# Shaping a small binder against a Paenibacillus WYL domain

The surface this binder covers is built mostly from helices, with stretches of strand and loop alongside, and it mixes aromatic and methionine side chains with charged ones. It belongs to a WYL domain-containing protein from Paenibacillus, possibly a single domain of it.

Target sequence: MEELDARWGNPETGPSVDLLLHAHPRLRVRMEEAFGLDQIETQEDGSLLVRASYPDNHWMYGMILSYGPDVRVLEPSFVADQIKDQAGRIANNY

The starting binder, an 86-residue miniprotein: LRREMRELKEVARRHRRSPYGPMAFAGYYQLAAALGVDPEAELSPPVLTPRQAFDLFFAFIDDIEPEEPEMARELREALERVRRAH

Predicted starting complex, target first:
């Protein structure tokens, strides 16, 4: 972690991830509060497609998980896979 | 308590274009669910205790402070007012 250590205090660390999220219609108010209208495309069934870019860190994953089952990661697949892994670990605690 | 929570949400809204804006909203809704305020918080997953929700939000603020010092300052001030009112 040589370069990462040198940049650990750097405000702009790590690459951004370009997300495509699908949100259930019941989240409309929350999604419209959290994201700009230019990031949101409302579908015919009332669901939302949201495009956004964020640093690849655990706060991004926590934000996605905070919506529970009502948000699905469509892209990229490595984020979707990580969410699936985390949800599986959570389920195994019960 | 509701006024302080509304002020916290307004800070998150003012900073929604930040790379950390939506994460502040996640923190808000987790705390709102723990405190039993805001009808939209009912959509949140099974809850943290109020202590856990506060601790998580303060940890978030600490982590973003180097990159977003003004956002962190505003969030911390609002969150402290919520904690004091709780």
């Amino acid at each position: 972690m040589e370069e990462l250590d040198a940049r650990w205090g750097n405000p702009e660390t790590g690459p951004s991830v370009d997300l495509l999220l699908h949100a259930h219609p019941r989240l409309r108010v929350r999604m419209e509060e959290a994201f700009g209208l230019d990031q949101i495309e409302t579908q015919e069934d009332g669901s939302l497609l949201v495009r956004a870019s964020y640093p690849d860190n655990h706060w991004m994953y926590g934000m996605i998980l905070s919506y529970g089952p009502d948000v699905r990661v469509l892209e990229p697949s490595f984020v979707a896979d990580q969410i699936k892994d985390q949800a599986g670990r959570i389920a195994n605690n019960y | 308590l509701r006024r302080e929570m509304r002020e916290l949400k307004e800070v998150a809204r003012r900073h929604r274009r930040s790379p950390y804006g939506p994460m502040a909203f996640a923190g808000y809704y987790q705390l709102a669910a723990a405190l039993g305020v805001d009808p939209e918080a009912e959509l949140s997953p099974p809850v943290l205790t109020p202590r856990q929700a506060f601790d998580l939000f303060f940890a978030f603020i600490d982590d973003i402070e180097p990159e977003e010092p003004e956002m962190a300052r505003e969030l911390r001030e609002a969150l402290e007012r919520v904690r004091r009112a709780h």

Every structure and binding outcome here is computed, with no measurement behind it. Each trial makes substitutions in the binder and is compared with the parent sequence, the best design up to that point.

## Trial 1

With glutamate in place of Tyr20 and phenylalanine in place of Gln30, is binding tightened or loosened? Greatly loosened, by prediction.

Both positions lie in the binder's second helix. Tyr20 only grazes the target's Pro55 and Asn57, and Gln30 its Ser66, yet the variant cannot be placed reliably on the target. Such light contacts do not explain the loss, and the parent stays.

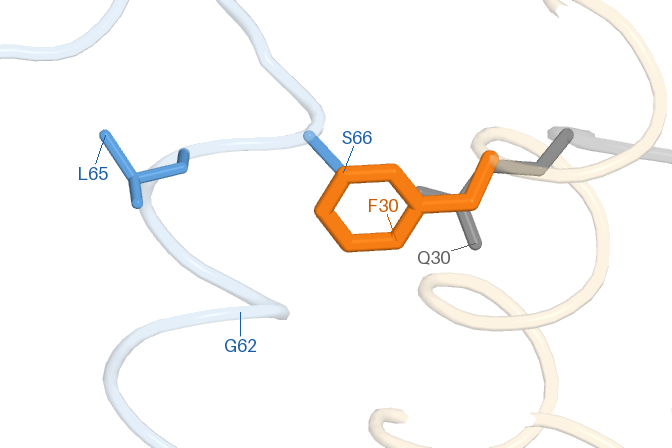
Phenylalanine in place of Gln30 near the target's Leu65 and Ser66, with the old side chain gray, the new one orange and target residues blue. The close-ups each come from a single predicted structure, whose polar contacts are dashed; a bond that most other predictions lack is treated as absent in the text.

## Trial 2

Does a variant with aspartate in place of Pro22 and tyrosine in place of Glu67 bind more tightly than the parent? No; predicted binding is far weaker.

Pro22, in the second helix, nestles against the target's Phe35, Tyr54 and Met63, while Glu67, in the fourth, has no lasting contact. No dependable complex emerges. Burying a charge among these nonpolar groups is a plausible cause, though the tyrosine may contribute. Both are dropped.

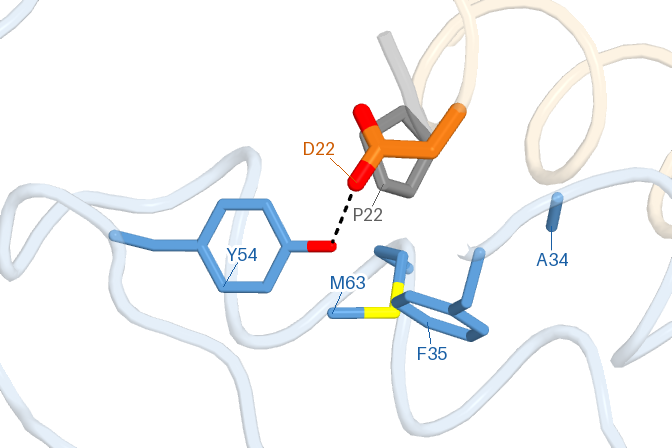
Aspartate in place of Pro22, with the target's Phe35, Tyr54 and Met63.

## Trial 3

True or false: lysine in place of Arg13, with alanine in place of Ser44, would outperform the parent. False; the two are predicted to roughly tie.

In the first helix, Arg13 forms a salt bridge with the target's Glu33, which lysine merely rests against. Alanine, in a loop, lacks the hydroxyl through which Ser44 hydrogen-bonds to the target's Arg30. Neither polar link seems essential, perhaps because water competes for such partners. The parent is kept.

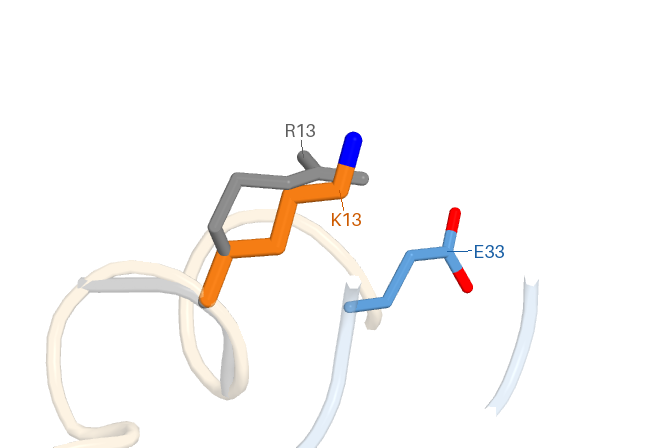
Lysine in place of Arg13, with the target's Glu33.

## Trial 4

What is the verdict on phenylalanine in place of both Pro22 and Leu43? Detrimental, as modelled.

Leu43, in the third helix, only brushes the target's Arg26, Leu27 and Arg30. Phenylalanine matches the nonpolar surroundings of Pro22 but is much larger, and the variant finds no convincing fit. The site may need proline's compact shape as well as its greasiness, although either ring could be responsible. Neither is retained.

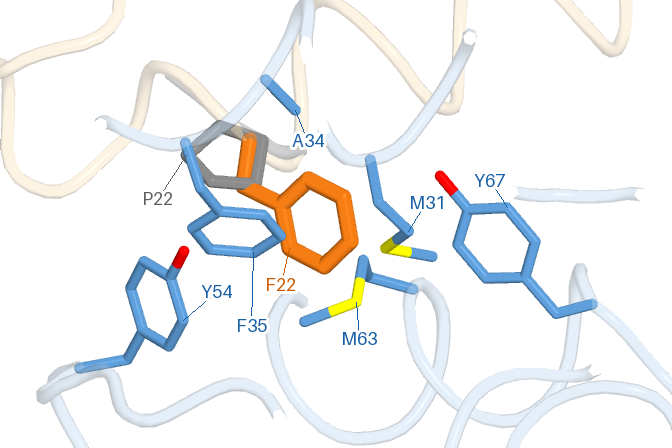
Phenylalanine in place of Pro22, with the target's Phe35, Tyr54, Met63 and Tyr67.

## Trial 5

Does the binder lose affinity with leucine in place of Ala26 and tryptophan in place of Glu67? Yes, it is predicted to.

Ala26, in the second helix, sits against the target's Met63, whereas Glu67 has no regular partner. The variant's position on the target becomes uncertain. Leucine may crowd a gap suited to a methyl group, but this is also the second setback involving an aromatic residue at 67. The parent stands.

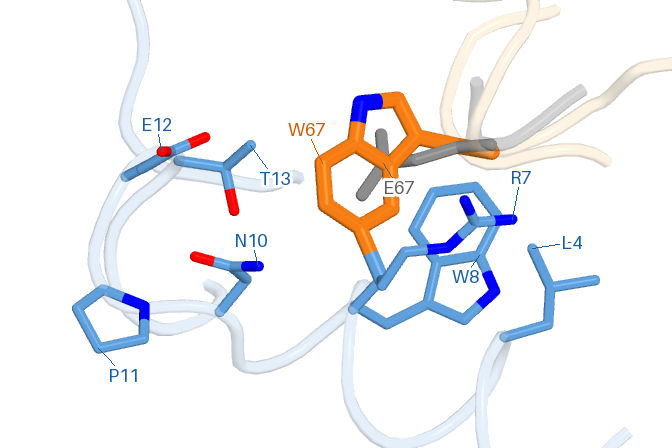
Tryptophan in place of Glu67, with the target's Trp8, Pro11, Glu12 and Thr13.

## Trial 6

Could arginine in place of Tyr29 and tyrosine in place of Leu43 weaken the interaction? Unlikely; it is expected to stay similar.

Tyr29, in the second helix, leans on the target's Arg30 and hydrogen-bonds to its Glu33. Arginine trades that bond for one to the target's Ser66 and reaches its Tyr67, but brings positive charge close to Arg30. Tyr43 remains marginal. The binder's Tyr20 gains the target's Pro55, while its Glu40 loses the target's Val29. Gains and costs seem to cancel, and the parent stays.

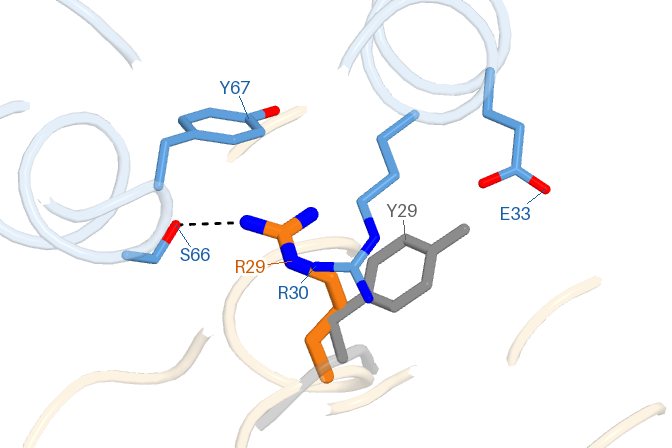
Arginine in place of Tyr29, with the target's Arg30, Glu33, Ser66 and Tyr67.

## Trial 7

With phenylalanine in place of Pro19 and threonine in place of Phe25, is binding tightened or loosened? Tightened, by the look of the model.

From the loop before the second helix, Pro19 reaches only the target's Pro55. Phenylalanine spreads across the target's Ser16, Ser53, Tyr54 and Pro55, a strand surface that seems to suit a flat ring. Within the helix, Thr25 keeps Phe25's contact with the target's Ala34 but gives up its Glu33. The binder's Arg16 also settles against the target's Ala34, Phe35 and Gly36. Both substitutions enter the new parent.

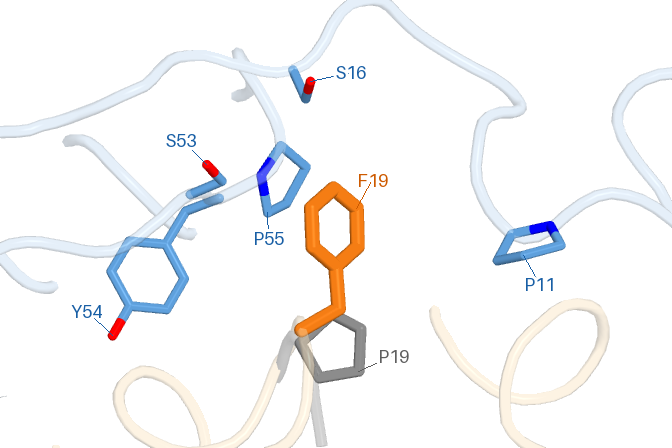
Phenylalanine in place of Pro19, with the target's Ser16, Ser53, Tyr54 and Pro55.

## Trial 8

Does histidine in place of Arg16, with tyrosine in place of Phe19, give tighter binding than the parent? No; computed binding is much weaker.

Both loop residues hold contacts that have just been gained, and the variant has no trustworthy placement. Histidine lacks arginine's reach along the target's Ala34 to Gly36, and tyrosine's hydroxyl needs room and a polar partner near the target's strands. Either might be the trouble, and both are discarded.

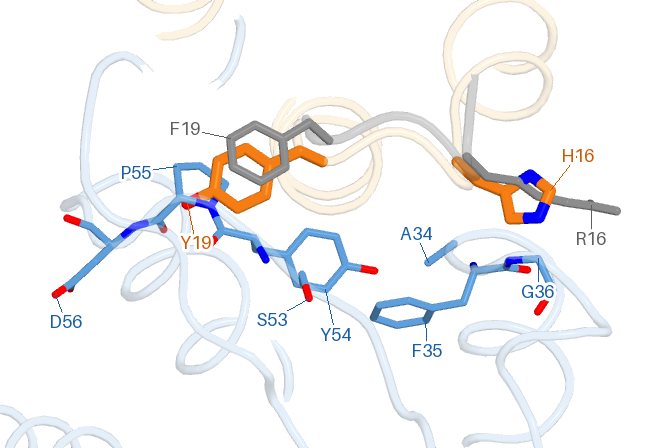
Histidine in place of Arg16 and tyrosine in place of Phe19, laid onto the parent's pose, with the target's Ala34 to Gly36 and Ser53 to Asp56.

## Trial 9

True or false: phenylalanine in place of Met23, with tyrosine in place of Pro66, would outperform the parent. False; it is predicted to fall far short.

Met23, in the second helix, fits among the target's Tyr54, Pro55, Trp59, Met60 and Met63. A rigid ring may follow that contour less well than flexible methionine. Pro66 has no sustained target contact, but could help shape the fourth helix. No reliable complex forms in the model, and the parent is unchanged.

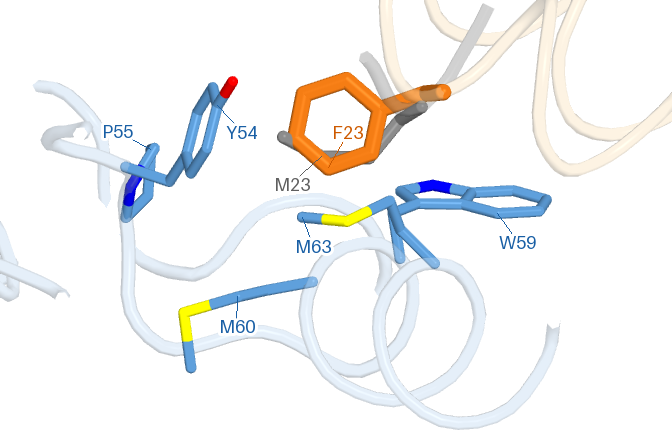
Phenylalanine in place of Met23, with the target's Tyr54, Trp59, Met60 and Met63.

## Trial 10

What is the verdict on glycine in place of Arg17 and asparagine in place of Ser44? Beneficial, according to the prediction.

Arg17 touches the target's Gly36 and forms a salt bridge with its Asp38. Glycine gives these up, but its backbone hydrogen-bonds to the target's Ala34 backbone and to its Gln39. Having no side chain probably lets this loop approach closely. In another loop, Ser44 has no steady partner in this parent, whereas Asn44 hydrogen-bonds to the target's Arg30, as does the backbone of the binder's Glu40. The binder's Arg16 exchanges the target's Gly36 for its Glu33. Both substitutions are carried forward.

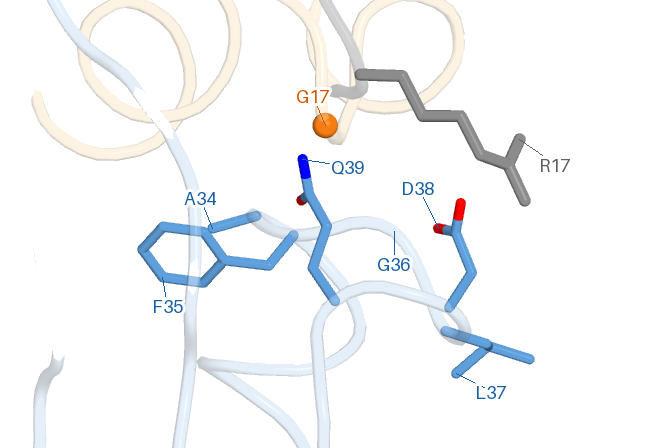
Glycine in place of Arg17, with the target's Ala34, Gly36, Asp38 and Gln39.

## Trial 11

Does the binder lose affinity with phenylalanine in place of Met23 and alanine in place of Thr25? Yes, modelled affinity falls.

Ala25 still meets the target's Ala34, and Phe23 keeps most of methionine's partners, swapping the target's Pro55 for its Trp8. However, the binder shifts. Its Phe19 and Tyr20 also gain Trp8, but Phe19 loses the target's Ser16, Gly17 its bond to the target's Gln39, and Lys9 its salt bridge to the target's Glu33. Two setbacks involving Phe23 suggest that methionine fits better, without isolating it. The parent stays.

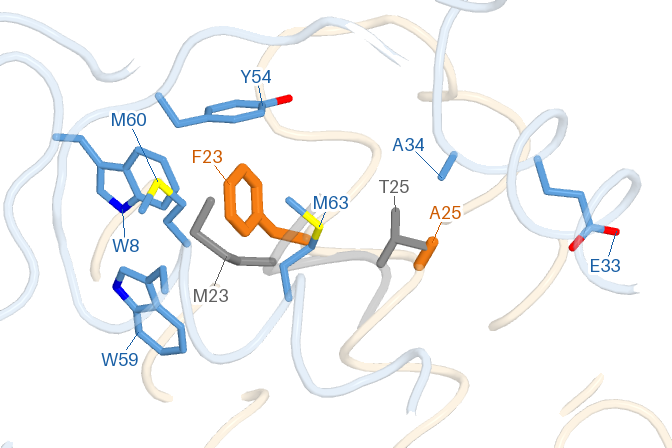
Phenylalanine in place of Met23 and alanine in place of Thr25, with the target's Trp8, Ala34, Tyr54 and Trp59.

## Trial 12

Could phenylalanine in place of Arg16 and threonine in place of Gly17 weaken the interaction? Yes, it is expected to weaken sharply.

Arg16 lies along the target's Glu33, Ala34 and Phe35, with Gly17 making its backbone bonds next door. The variant cannot be docked with confidence. Branched threonine may obstruct the loop's close approach, and phenylalanine removes a positive charge beside an acidic residue. Neither is kept.

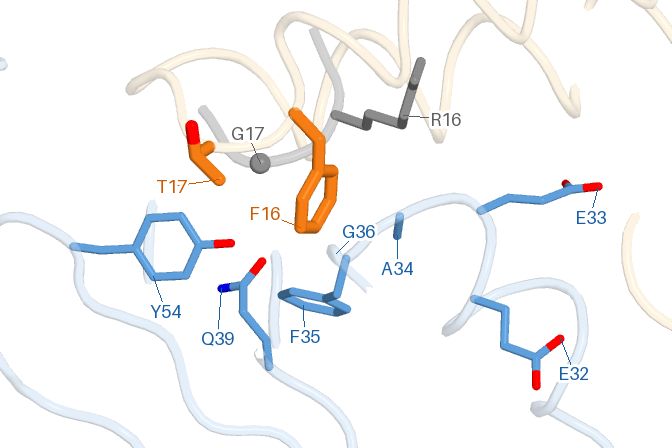
Phenylalanine in place of Arg16 and threonine in place of Gly17, with the target's Glu33, Ala34, Phe35 and Gln39.

## Trial 13

With isoleucine in place of Ser18 and lysine in place of Glu68, is binding tightened or loosened? Loosened, the prediction says.

Both are loop positions. Residue 18 skims the target's Tyr54 before and after, and residue 68 never holds a contact. Nearby, Phe19 loses the target's Ser16 and Met23 loses its Pro55. Isoleucine may nudge the loop out of position, though the contacts leave the cause open. The parent is retained.

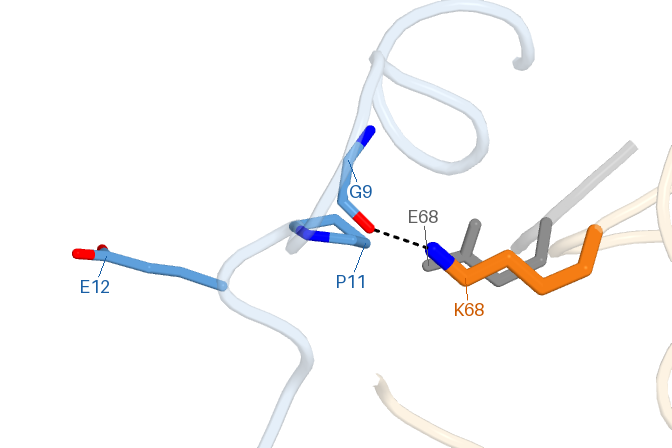
Lysine in place of Glu68, with the target's Gly9, Pro11 and Glu12.

## Trial 14

Does a variant with glutamine in place of Gly27 and leucine in place of Phe54 bind more tightly than the parent? Yes, it is predicted to.

Gly27, in the second helix, has no stable contact, whereas glutamine lies against the target's Trp59. It may both fill a gap and steady the helix, since glycine is a poor helix former. Residue 54, in the fourth helix, stays off the interface, so any effect is presumably indirect. Although Glu40 loses its backbone bond to the target's Arg30, the pair becomes part of the parent.

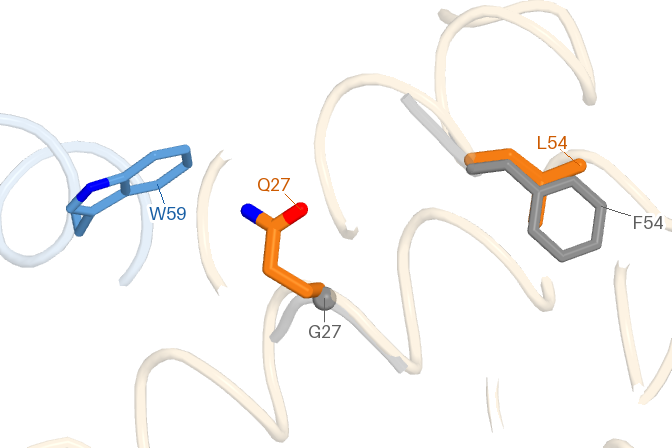
Glutamine in place of Gly27 and leucine in place of Phe54, with the target's Trp59.

## Trial 15

True or false: alanine in place of Phe19, with lysine in place of Glu67, would outperform the parent. False; it is computed to do far worse.

Alanine only grazes the target's Tyr54 and Pro55, leaving much of the ring's footprint empty. Glu67 now rests on the target's Thr13, which lysine hardly reaches. The binder's Arg16 gains a bond to the target's Glu32 backbone, but Gly17 loses its hydrogen bonds and Met23 loses the target's Pro55. The ring may anchor the whole loop. Both substitutions are rejected.

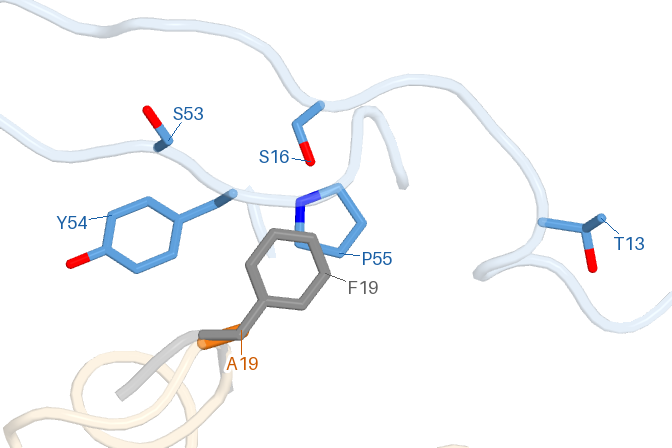
Alanine in place of Phe19, with the target's Ser16, Ser53, Tyr54 and Pro55.

## Trial 16

What is the verdict on arginine in place of Lys9 and alanine in place of Pro22? Strongly detrimental, in the model.

Lys9, in the first helix, now makes only glancing contact with the target's Glu33, while Pro22 is seated among its Ala34, Phe35, Tyr54 and Met63. No credible binding arrangement results. Charged, larger and smaller replacements for Pro22 have now all accompanied losses, suggesting that its shape or backbone rigidity matters. The parent stays.

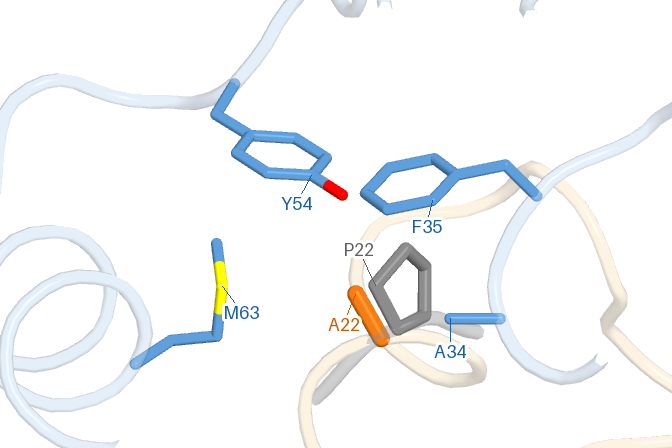
Alanine in place of Pro22, with the target's Ala34, Phe35, Tyr54 and Met63.

## Trial 17

Does the binder lose affinity with arginine in place of Lys9 and proline in place of Phe19? Yes, the predicted loss is large.

Arg9 forms a salt bridge with the target's Glu33, but Pro19 only brushes its Tyr54 and Pro55. Gly17 again loses its hydrogen bonds, and Arg16 slips off the target's Glu33. The resemblance to trial 15 points to the missing ring, for which a salt bridge apparently cannot compensate. The parent is kept.

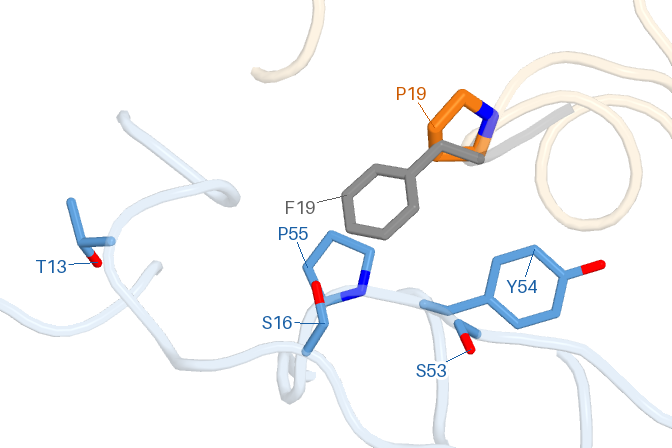
Proline in place of Phe19, with the target's Ser16, Ser53, Tyr54 and Pro55.

## The best design

The best design comes from trial 14 and carries Gly17, Phe19, Thr25, Gln27, Asn44 and Leu54. Its interface is confidently modelled, and it is predicted to bind far better than the starting design.

Final sequence: LRREMRELKEVARRHRGSFYGPMATAQYYQLAAALGVDPEAELNPPVLTPRQALDLFFAFIDDIEPEEPEMARELREALERVRRAH

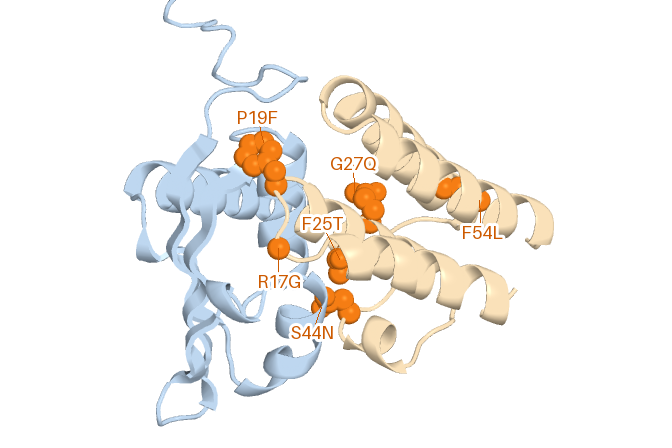
The whole final complex, with the target pale blue, the binder pale orange and side chains that differ from the start as orange spheres.

## What this target wants

The predictions favor a closely fitted nonpolar core: compact proline at binder position 22, flexible methionine at 23 and small alanine at 26, together covering the target's Phe35, Tyr54, Met60 and Met63. They also favor surrounding the target's Trp59, here with the binder's Met23, Gln27, Leu56, Ala59, Phe60 and Asp63.

In the neighboring loop, they favor phenylalanine at 19 across the target's strands, glycine at 17 for backbone hydrogen bonds, and long, positive arginine at 16 beside the target's Glu33. The edge appears more forgiving, with small threonine at 25 and a hydrogen-bonding asparagine at 44, which in the final model reaches the target's Ser66 backbone.

Because substitutions come in pairs, individual credit remains an inference. Still, the predictions argue against replacing Pro22, shrinking Phe19, adding bulk at 23 or 26, putting rings at 16, or trading close fit for a peripheral salt bridge.